The target was a tetratricopeptide repeat-containing protein from Cytophagales, with the sequence: MNRLQHLLAFCEEDPADPFNWYGLALEYQKTDPVKAGETFDLLLRDFPRYIPTYYHAAQHWADAGDETKARSVYEKGISEATAARDAHALRELRSALMRWEEEWE

The starting binder was a nanobody, numbered here sequentially along its chain: EVQLVESGGGLVQPGGSLTLSCAASGFTFSDYEMAWYRQAPGKKRELVAGVKNDNITVYMDSVKGRFTISRDNAKNSVYLQMNSLRAEDTAVYYCAALDRSFSFNMYWGQGTLVTVSS

Predicted starting complex, target first:
Amino acid sequence: MNRLQHLLAFCEEDPADPFNWYGLALEYQKTDPVKAGETFDLLLRDFPRYIPTYYHAAQHWADAGDETKARSVYEKGISEATAARDAHALRELRSALMRWEEEWE
Amino acid sequence: EVQLVESGGGLVQPGGSLTLSCAASGFTFSDYEMAWYRQAPGKKRELVAGVKNDNITVYMDSVKGRFTISRDNAKNSVYLQMNSLRAEDTAVYYCAALDRSFSFNMYWGQGTLVTVSS
């Protein structure tokens, strides 16, 4: 599909919209995990209050085997979701972290 | 059910103009990024123009200054005004919608043929 073209075009034209960067990271996960990781890192650095990033970025690093980074991203996401009073995101992040930790132990 | 229905395609001479329309239904139109893509025979489908829900637009380089994308959220419609048409603009043109929800689903119309021929 041409989703990558769409997202790249709008990331260039409207770089301040984290939605486009977020979609780009998810699309890169399909074809280029290195670029996906770089795009997630951009989101975490430049758009720390964009809550949707945290679940997917943490899961990305967990799947890559970087346990320290995955935990850090989950915990930062829980903090940001708490501050934003985003009950849905908070529940999702806590559940994902707990399930991941059970898998590890 | 998400539906996108294109219209306005046809045969036009080089230098001519044509307006494509896309009527959308089955979703909250203002939540979607809308676009026109095209596919010429033997080529990959390519982005022609896009418009976000806040009216920020993008265009491929070869159509800048000739094509204008617009959207009418009240009519759930997106348009492509094509001016100064060239033979290389001949293609099937597809309306597309990108869902800004967490799913990122991309929906497509069936296409409308534009033929630019002397």

Nothing was measured experimentally, and all structures and effects on binding are computational predictions.

The first mutant combined L98H and R100T in the binder's CDR3 loop. In the starting design, which served as the initial baseline, L98 lay against target R3 and H6, while R100 formed a salt bridge with target D17 and rested on F19. With these substitutions, the binder's predicted grip was greatly loosened, and no reliable bound pose emerged. Losing a nonpolar contact, a charge pair or both could have been responsible.

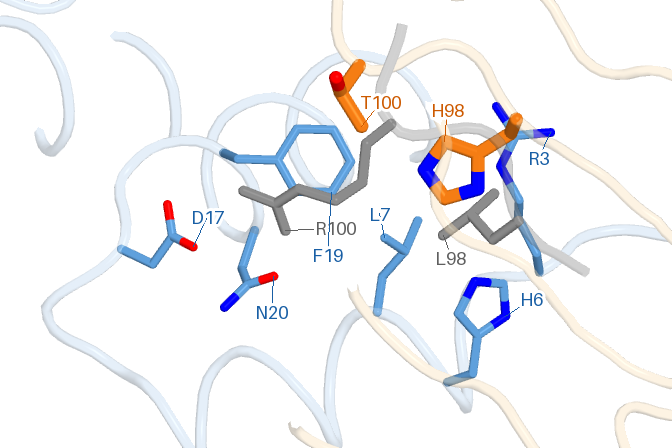
L98H and R100T, with the old side chains in gray, the new ones in orange, and target residues including R3, H6, D17 and F19 in blue. The close-ups each come from a single predicted structure, whose polar contacts are dashed; a bond that most other predictions lack is treated as absent in the text.

R100D reversed the charge of the arginine that paired with target D17 and touched F19. One would expect this mutant to bind more weakly than the baseline. Its position on the target was uncertain, but aspartate could not have kept the salt bridge and probably lacked the reach to cover F19.

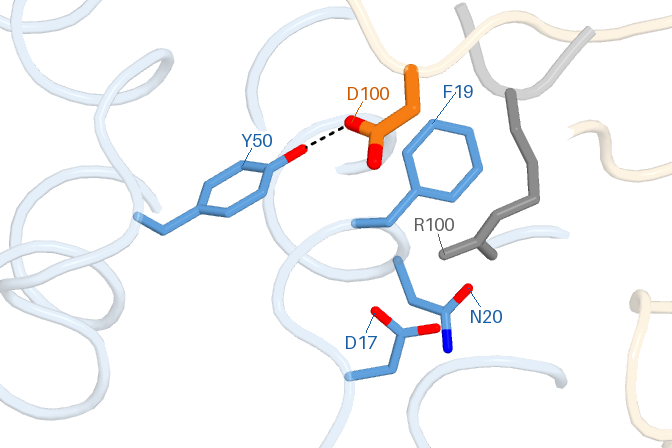
R100D beside target D17, F19, N20 and Y50.

F104E replaced a CDR3 phenylalanine that contacted target R3, F19, Y22, G23 and L26, and whose backbone hydrogen-bonded to R3. Placed in the baseline, it caused a large unfavorable shift in predicted binding. No dependable complex was obtained, plausibly because a carboxylate is costly to strip of water against such a largely nonpolar patch.

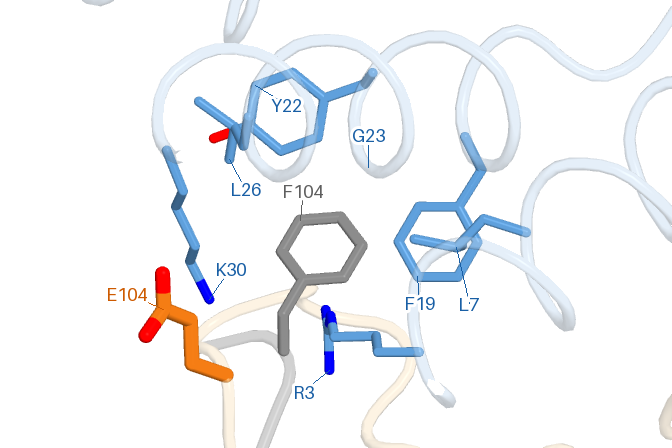
F104E among target R3, F19, Y22, G23 and L26.

The binder was next altered by D54E in CDR2 and S101E in CDR3. D54 sat near the like charge of target D14, whereas S101 had no consistent partner. The computed grip was loosened, and the mutant could not be placed with confidence. Extra negative charge may have suited this acidic part of the target poorly, although the effects of the substitutions could not be separated.

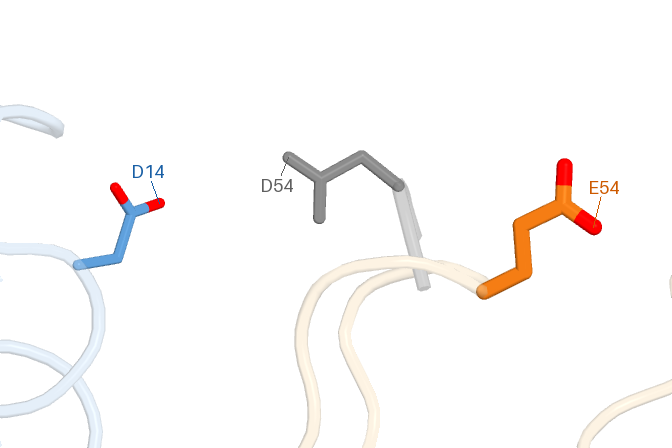
D54E near target D14, with the mutant laid onto the baseline pose.

E33T changed a CDR1 glutamate that hydrogen-bonded to target H6, touched F19 and lay close to the negative charge of D17. This mutant was expected to bind less tightly than the baseline. Threonine contacted target F10 instead, and binder F102 gained a contact with target P52. Relief of any repulsion from D17 apparently did not repay the loss of an acidic side chain near H6.

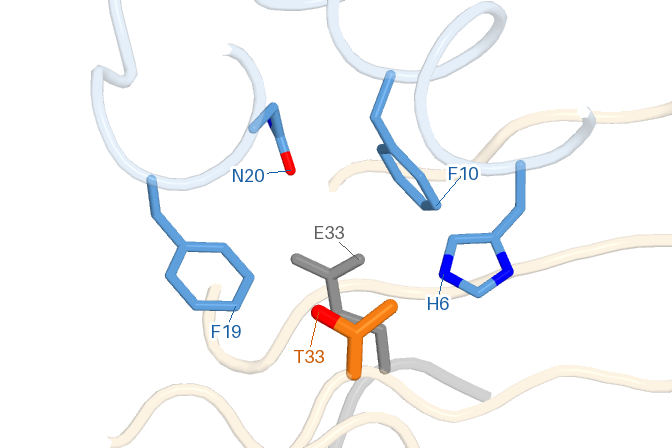
E33T with target H6, F10, F19 and N20.

I56V and L98R were introduced together, the former in CDR2, where isoleucine leaned on target D14, and the latter where leucine met target R3 and H6. The pair shifted predicted binding very unfavorably, leaving no trustworthy pose. An arginine facing target R3 could have brought both crowding and repulsion, but a cost from shortening I56 could not be excluded.

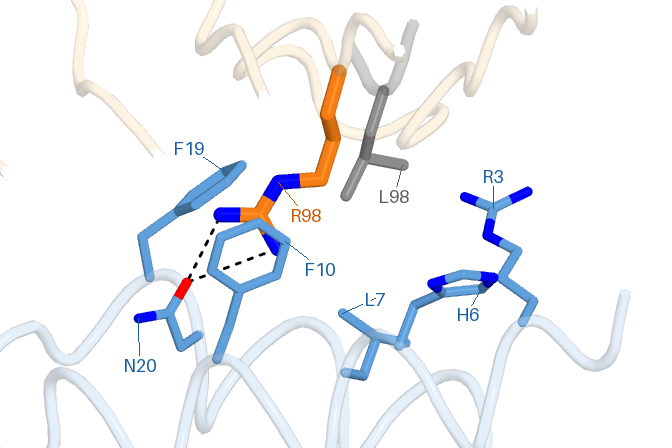
L98R with nearby target residues, including R3, H6 and F19.

F104W enlarged the binder's aromatic side chain lying against target R3, F19, Y22, G23 and L26. The modelled grip was thereby loosened. Without a well-defined complex the cause remained uncertain, but since tryptophan is also hydrophobic, the result suggested a limit on the size or shape accepted there.

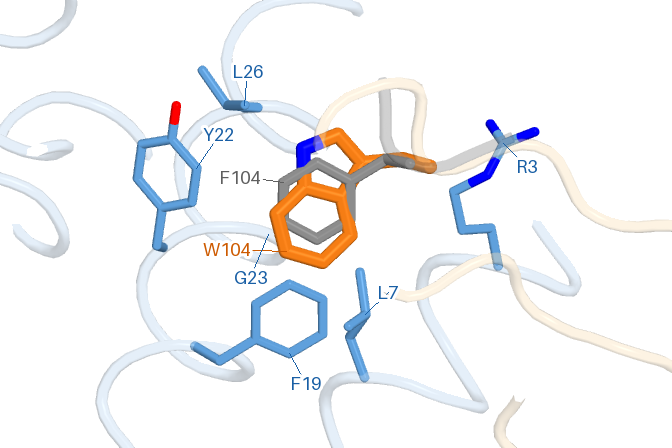
F104W against target R3, L7, F19, Y22, G23 and L26.

K52M replaced a CDR2 lysine that lay along target F10 and formed salt bridges with D14 and D17. One would expect the mutant to bind far more weakly than the baseline, and no convincing arrangement of the two proteins was found. Methionine preserves much of lysine's length and nonpolar surface, so the positive charge was probably what this acidic target loop required.

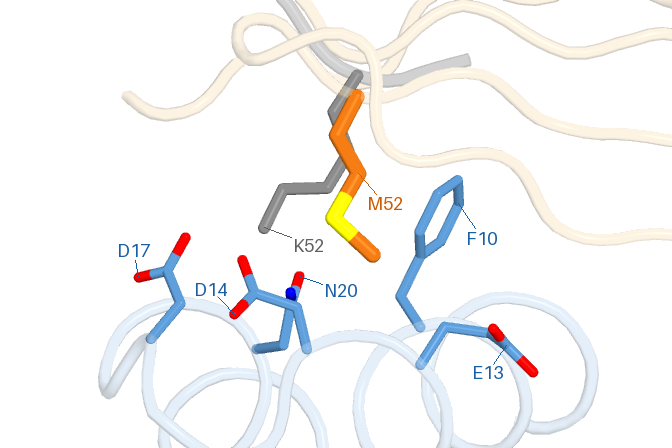
K52M beside target F10, E13, D14, D17 and N20.

F102P and M106W were combined in CDR3, where F102 only grazed target Y22 and M106 rested against target R3 and H6. Placed in the baseline, they shifted predicted binding favorably, and both were carried forward. P102 made a backbone hydrogen bond to target Y22 and contacted P52, while W106 retained the partners of methionine. Binder Y37 exchanged its contacts with target N2 for a hydrogen bond to H6, a residue that also gained contact with binder L47 and lost it with L98. Proline may have stiffened the loop and tryptophan offered a broader surface, but neither could be credited alone.

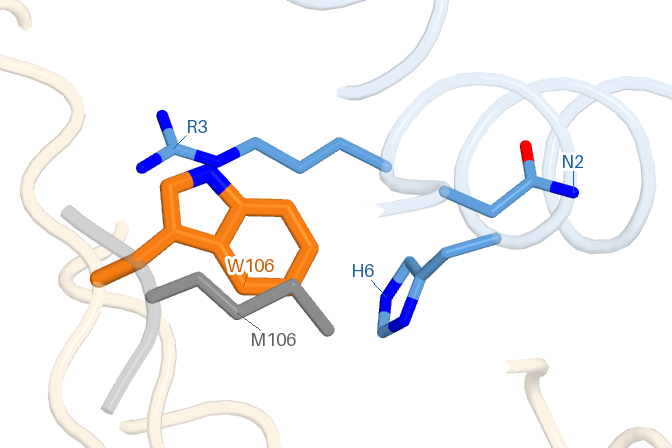
M106W with target N2, R3 and H6.

The new baseline was altered by R100V, at the arginine that still paired with target D17 and touched F19. Its predicted grip was greatly loosened, and the bound pose was unresolved. Because neutral valine fared badly, as acidic aspartate had, the likely common cause was loss of the long, positively charged side chain, rather than repulsion alone.

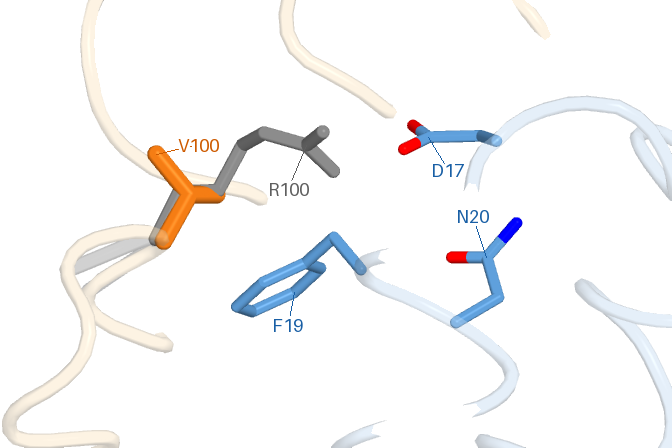
R100V beside target D17, F19 and N20.

P102L replaced the recently introduced proline, which touched target P52 and hydrogen-bonded through its backbone to Y22. This mutant was expected to bind more weakly than the baseline. Leucine contacted both residues, but the hydrogen bond was absent. Binder Y37 regained its contacts with target N2, while binder L47 and F104 lost theirs with target H6 and L26, respectively. Proline's restricted backbone therefore seemed to position the loop in a way that a larger nonpolar side chain could not.

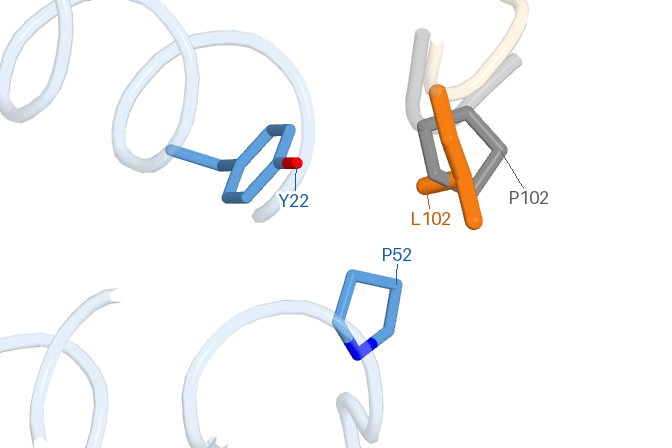
P102L with target Y22 and P52.

V51G and F104D changed a CDR2 valine that lightly brushed target F10 and the phenylalanine that now lay against target L7, F19, G23 and L26. Together they produced a large unfavorable shift in computed binding, with no reliable pose to inspect. The result echoed F104E and was consistent with the patch disfavoring an acid, although glycine might also have made CDR2 too flexible.

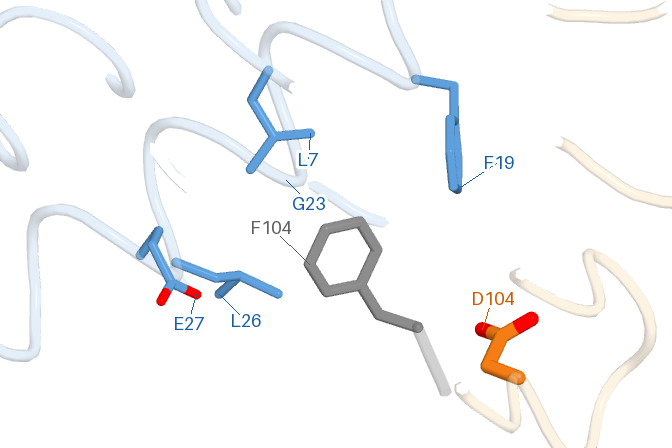
F104D laid onto the baseline pose, among target L7, F19, G23, L26 and E27.

The binder was then altered by F104M alone, removing the ring that contacted target L7, F19, G23 and L26. Its predicted grip was tightened, and this mutant became the baseline. Methionine settled against target F19, Y22 and G23. An aromatic ring was evidently unnecessary, and a flexible nonpolar chain may have followed the helix surface better than phenylalanine or the bulkier tryptophan.

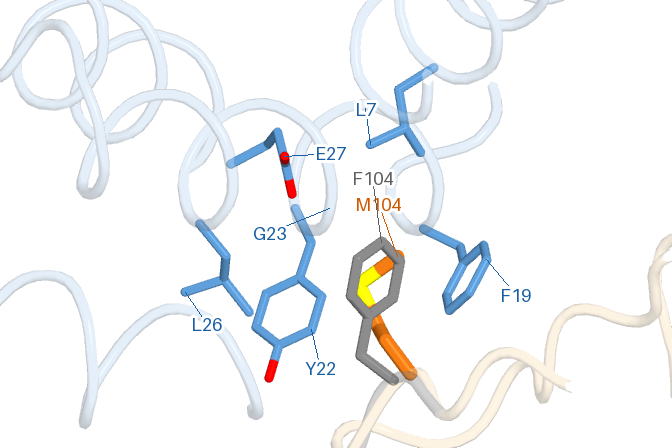
F104M with surrounding target residues, including L7, F19, Y22 and G23.

D99E and W106Y were made together in CDR3, where D99 had only marginal contact with target F19 and W106 lay against target R3 and H6. One would expect this mutant to bind more tightly than the baseline, and both substitutions were retained. E99 remained peripheral, whereas Y106 kept the contacts of tryptophan and added a hydrogen bond to H6. Binder Y37 gained a hydrogen bond to the backbone of target N2, the backbone of binder R45 gained one to target Q5, and L98 again touched H6. Binder L47 and I56 lost contact with target H6 and E13, respectively. Tyrosine's ability both to pack and to hydrogen-bond offered a plausible explanation, though its effect was not isolated from that of D99E.

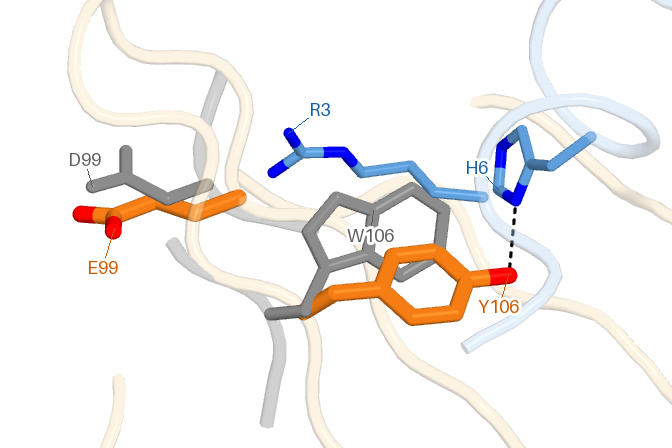
W106Y and D99E, shown with target R3 and H6.

E33D and V58A each shortened a binder side chain. E33 hydrogen-bonded to target H6 and N20 and touched F19, close to D17, while V58 in CDR2 contacted target A9, F10 and E13. Placed in the baseline, the pair left predicted binding about where it was, and was not adopted. D33 only skimmed H6, F19 and N20, and A58 retained just F10. Binder Y37 also lost its contacts with target N2, and binder K52 its hydrogen bond to target N20. The contacts did not explain why these losses cost so little, though retaining an acid at position 33 may have mattered more than its exact hydrogen bonds.

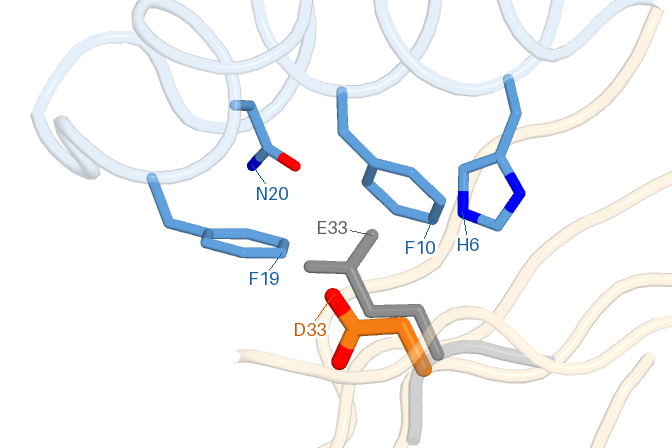
E33D beside target H6, F10, F19 and N20.

E33H and M104Y altered that same glutamate, with its hydrogen bonds to target H6 and N20, and the methionine that in this baseline contacted target L7, F19, Y22 and G23 and bonded through its backbone to R3. The predicted grip was greatly loosened. H33 kept only the contact with F19. Y104 retained the backbone bond, lay against target R3, L7, G23, L26 and E27, and hydrogen-bonded to E27 and the backbone of G23, but no longer touched F19 or Y22. The hydrogen bonds from binder R45 to target Q5 and from binder K52 to target N20 also disappeared. Removal of the acid, the bulk of tyrosine or both may have outweighed the new interactions.

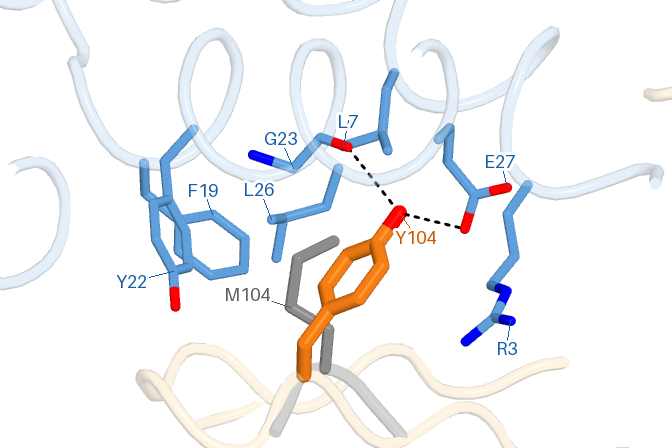
M104Y among target R3, L7, F19, Y22, G23, L26 and E27.

The best design overall carried D99E, F102P, F104M and M106Y. It had a confidently modelled interface and was predicted to bind far better than the starting nanobody. Its sequence was: EVQLVESGGGLVQPGGSLTLSCAASGFTFSDYEMAWYRQAPGKKRELVAGVKNDNITVYMDSVKGRFTISRDNAKNSVYLQMNSLRAEDTAVYYCAALERSPSMNYYWGQGTLVTVSS

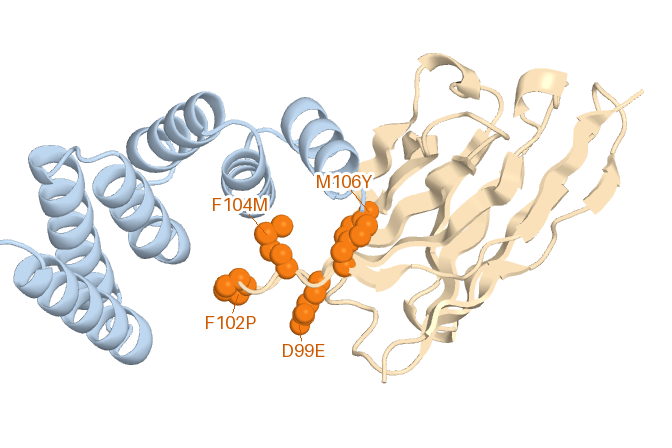
The whole final complex, with the target in pale blue, the binder in pale orange and the side chains that differ from the start as orange spheres.

Taken together, the predictions favored a binder that met the target's acidic loop with long, positively charged side chains, namely K52 against D14 and D17, and R100 against D17. They also favored an acid at binder position 33, near target H6, despite its proximity to D17. Leucine at position 98, against target H6 and F19, appeared worth keeping, although its polar or charged replacements were only examined alongside other substitutions. Binder I56 and V58 covered the surface around target F10, and the framework residues Y37, R45, L47 and W108, which were never varied, contacted the target's N-terminal segment.

The predicted gains all arose in CDR3. The target patch around F19, Y22 and G23 was best served by a nonpolar side chain of moderate size at binder position 104, with methionine preferred to phenylalanine. Proline was preferred to leucine at position 102, beside target Y22 and P52, and tyrosine at position 106, introduced together with E99, suited target R3 and H6. The predictions argued against removing the positive charge at position 52 or 100, giving up the acid at position 33, or placing an acid or tryptophan at position 104.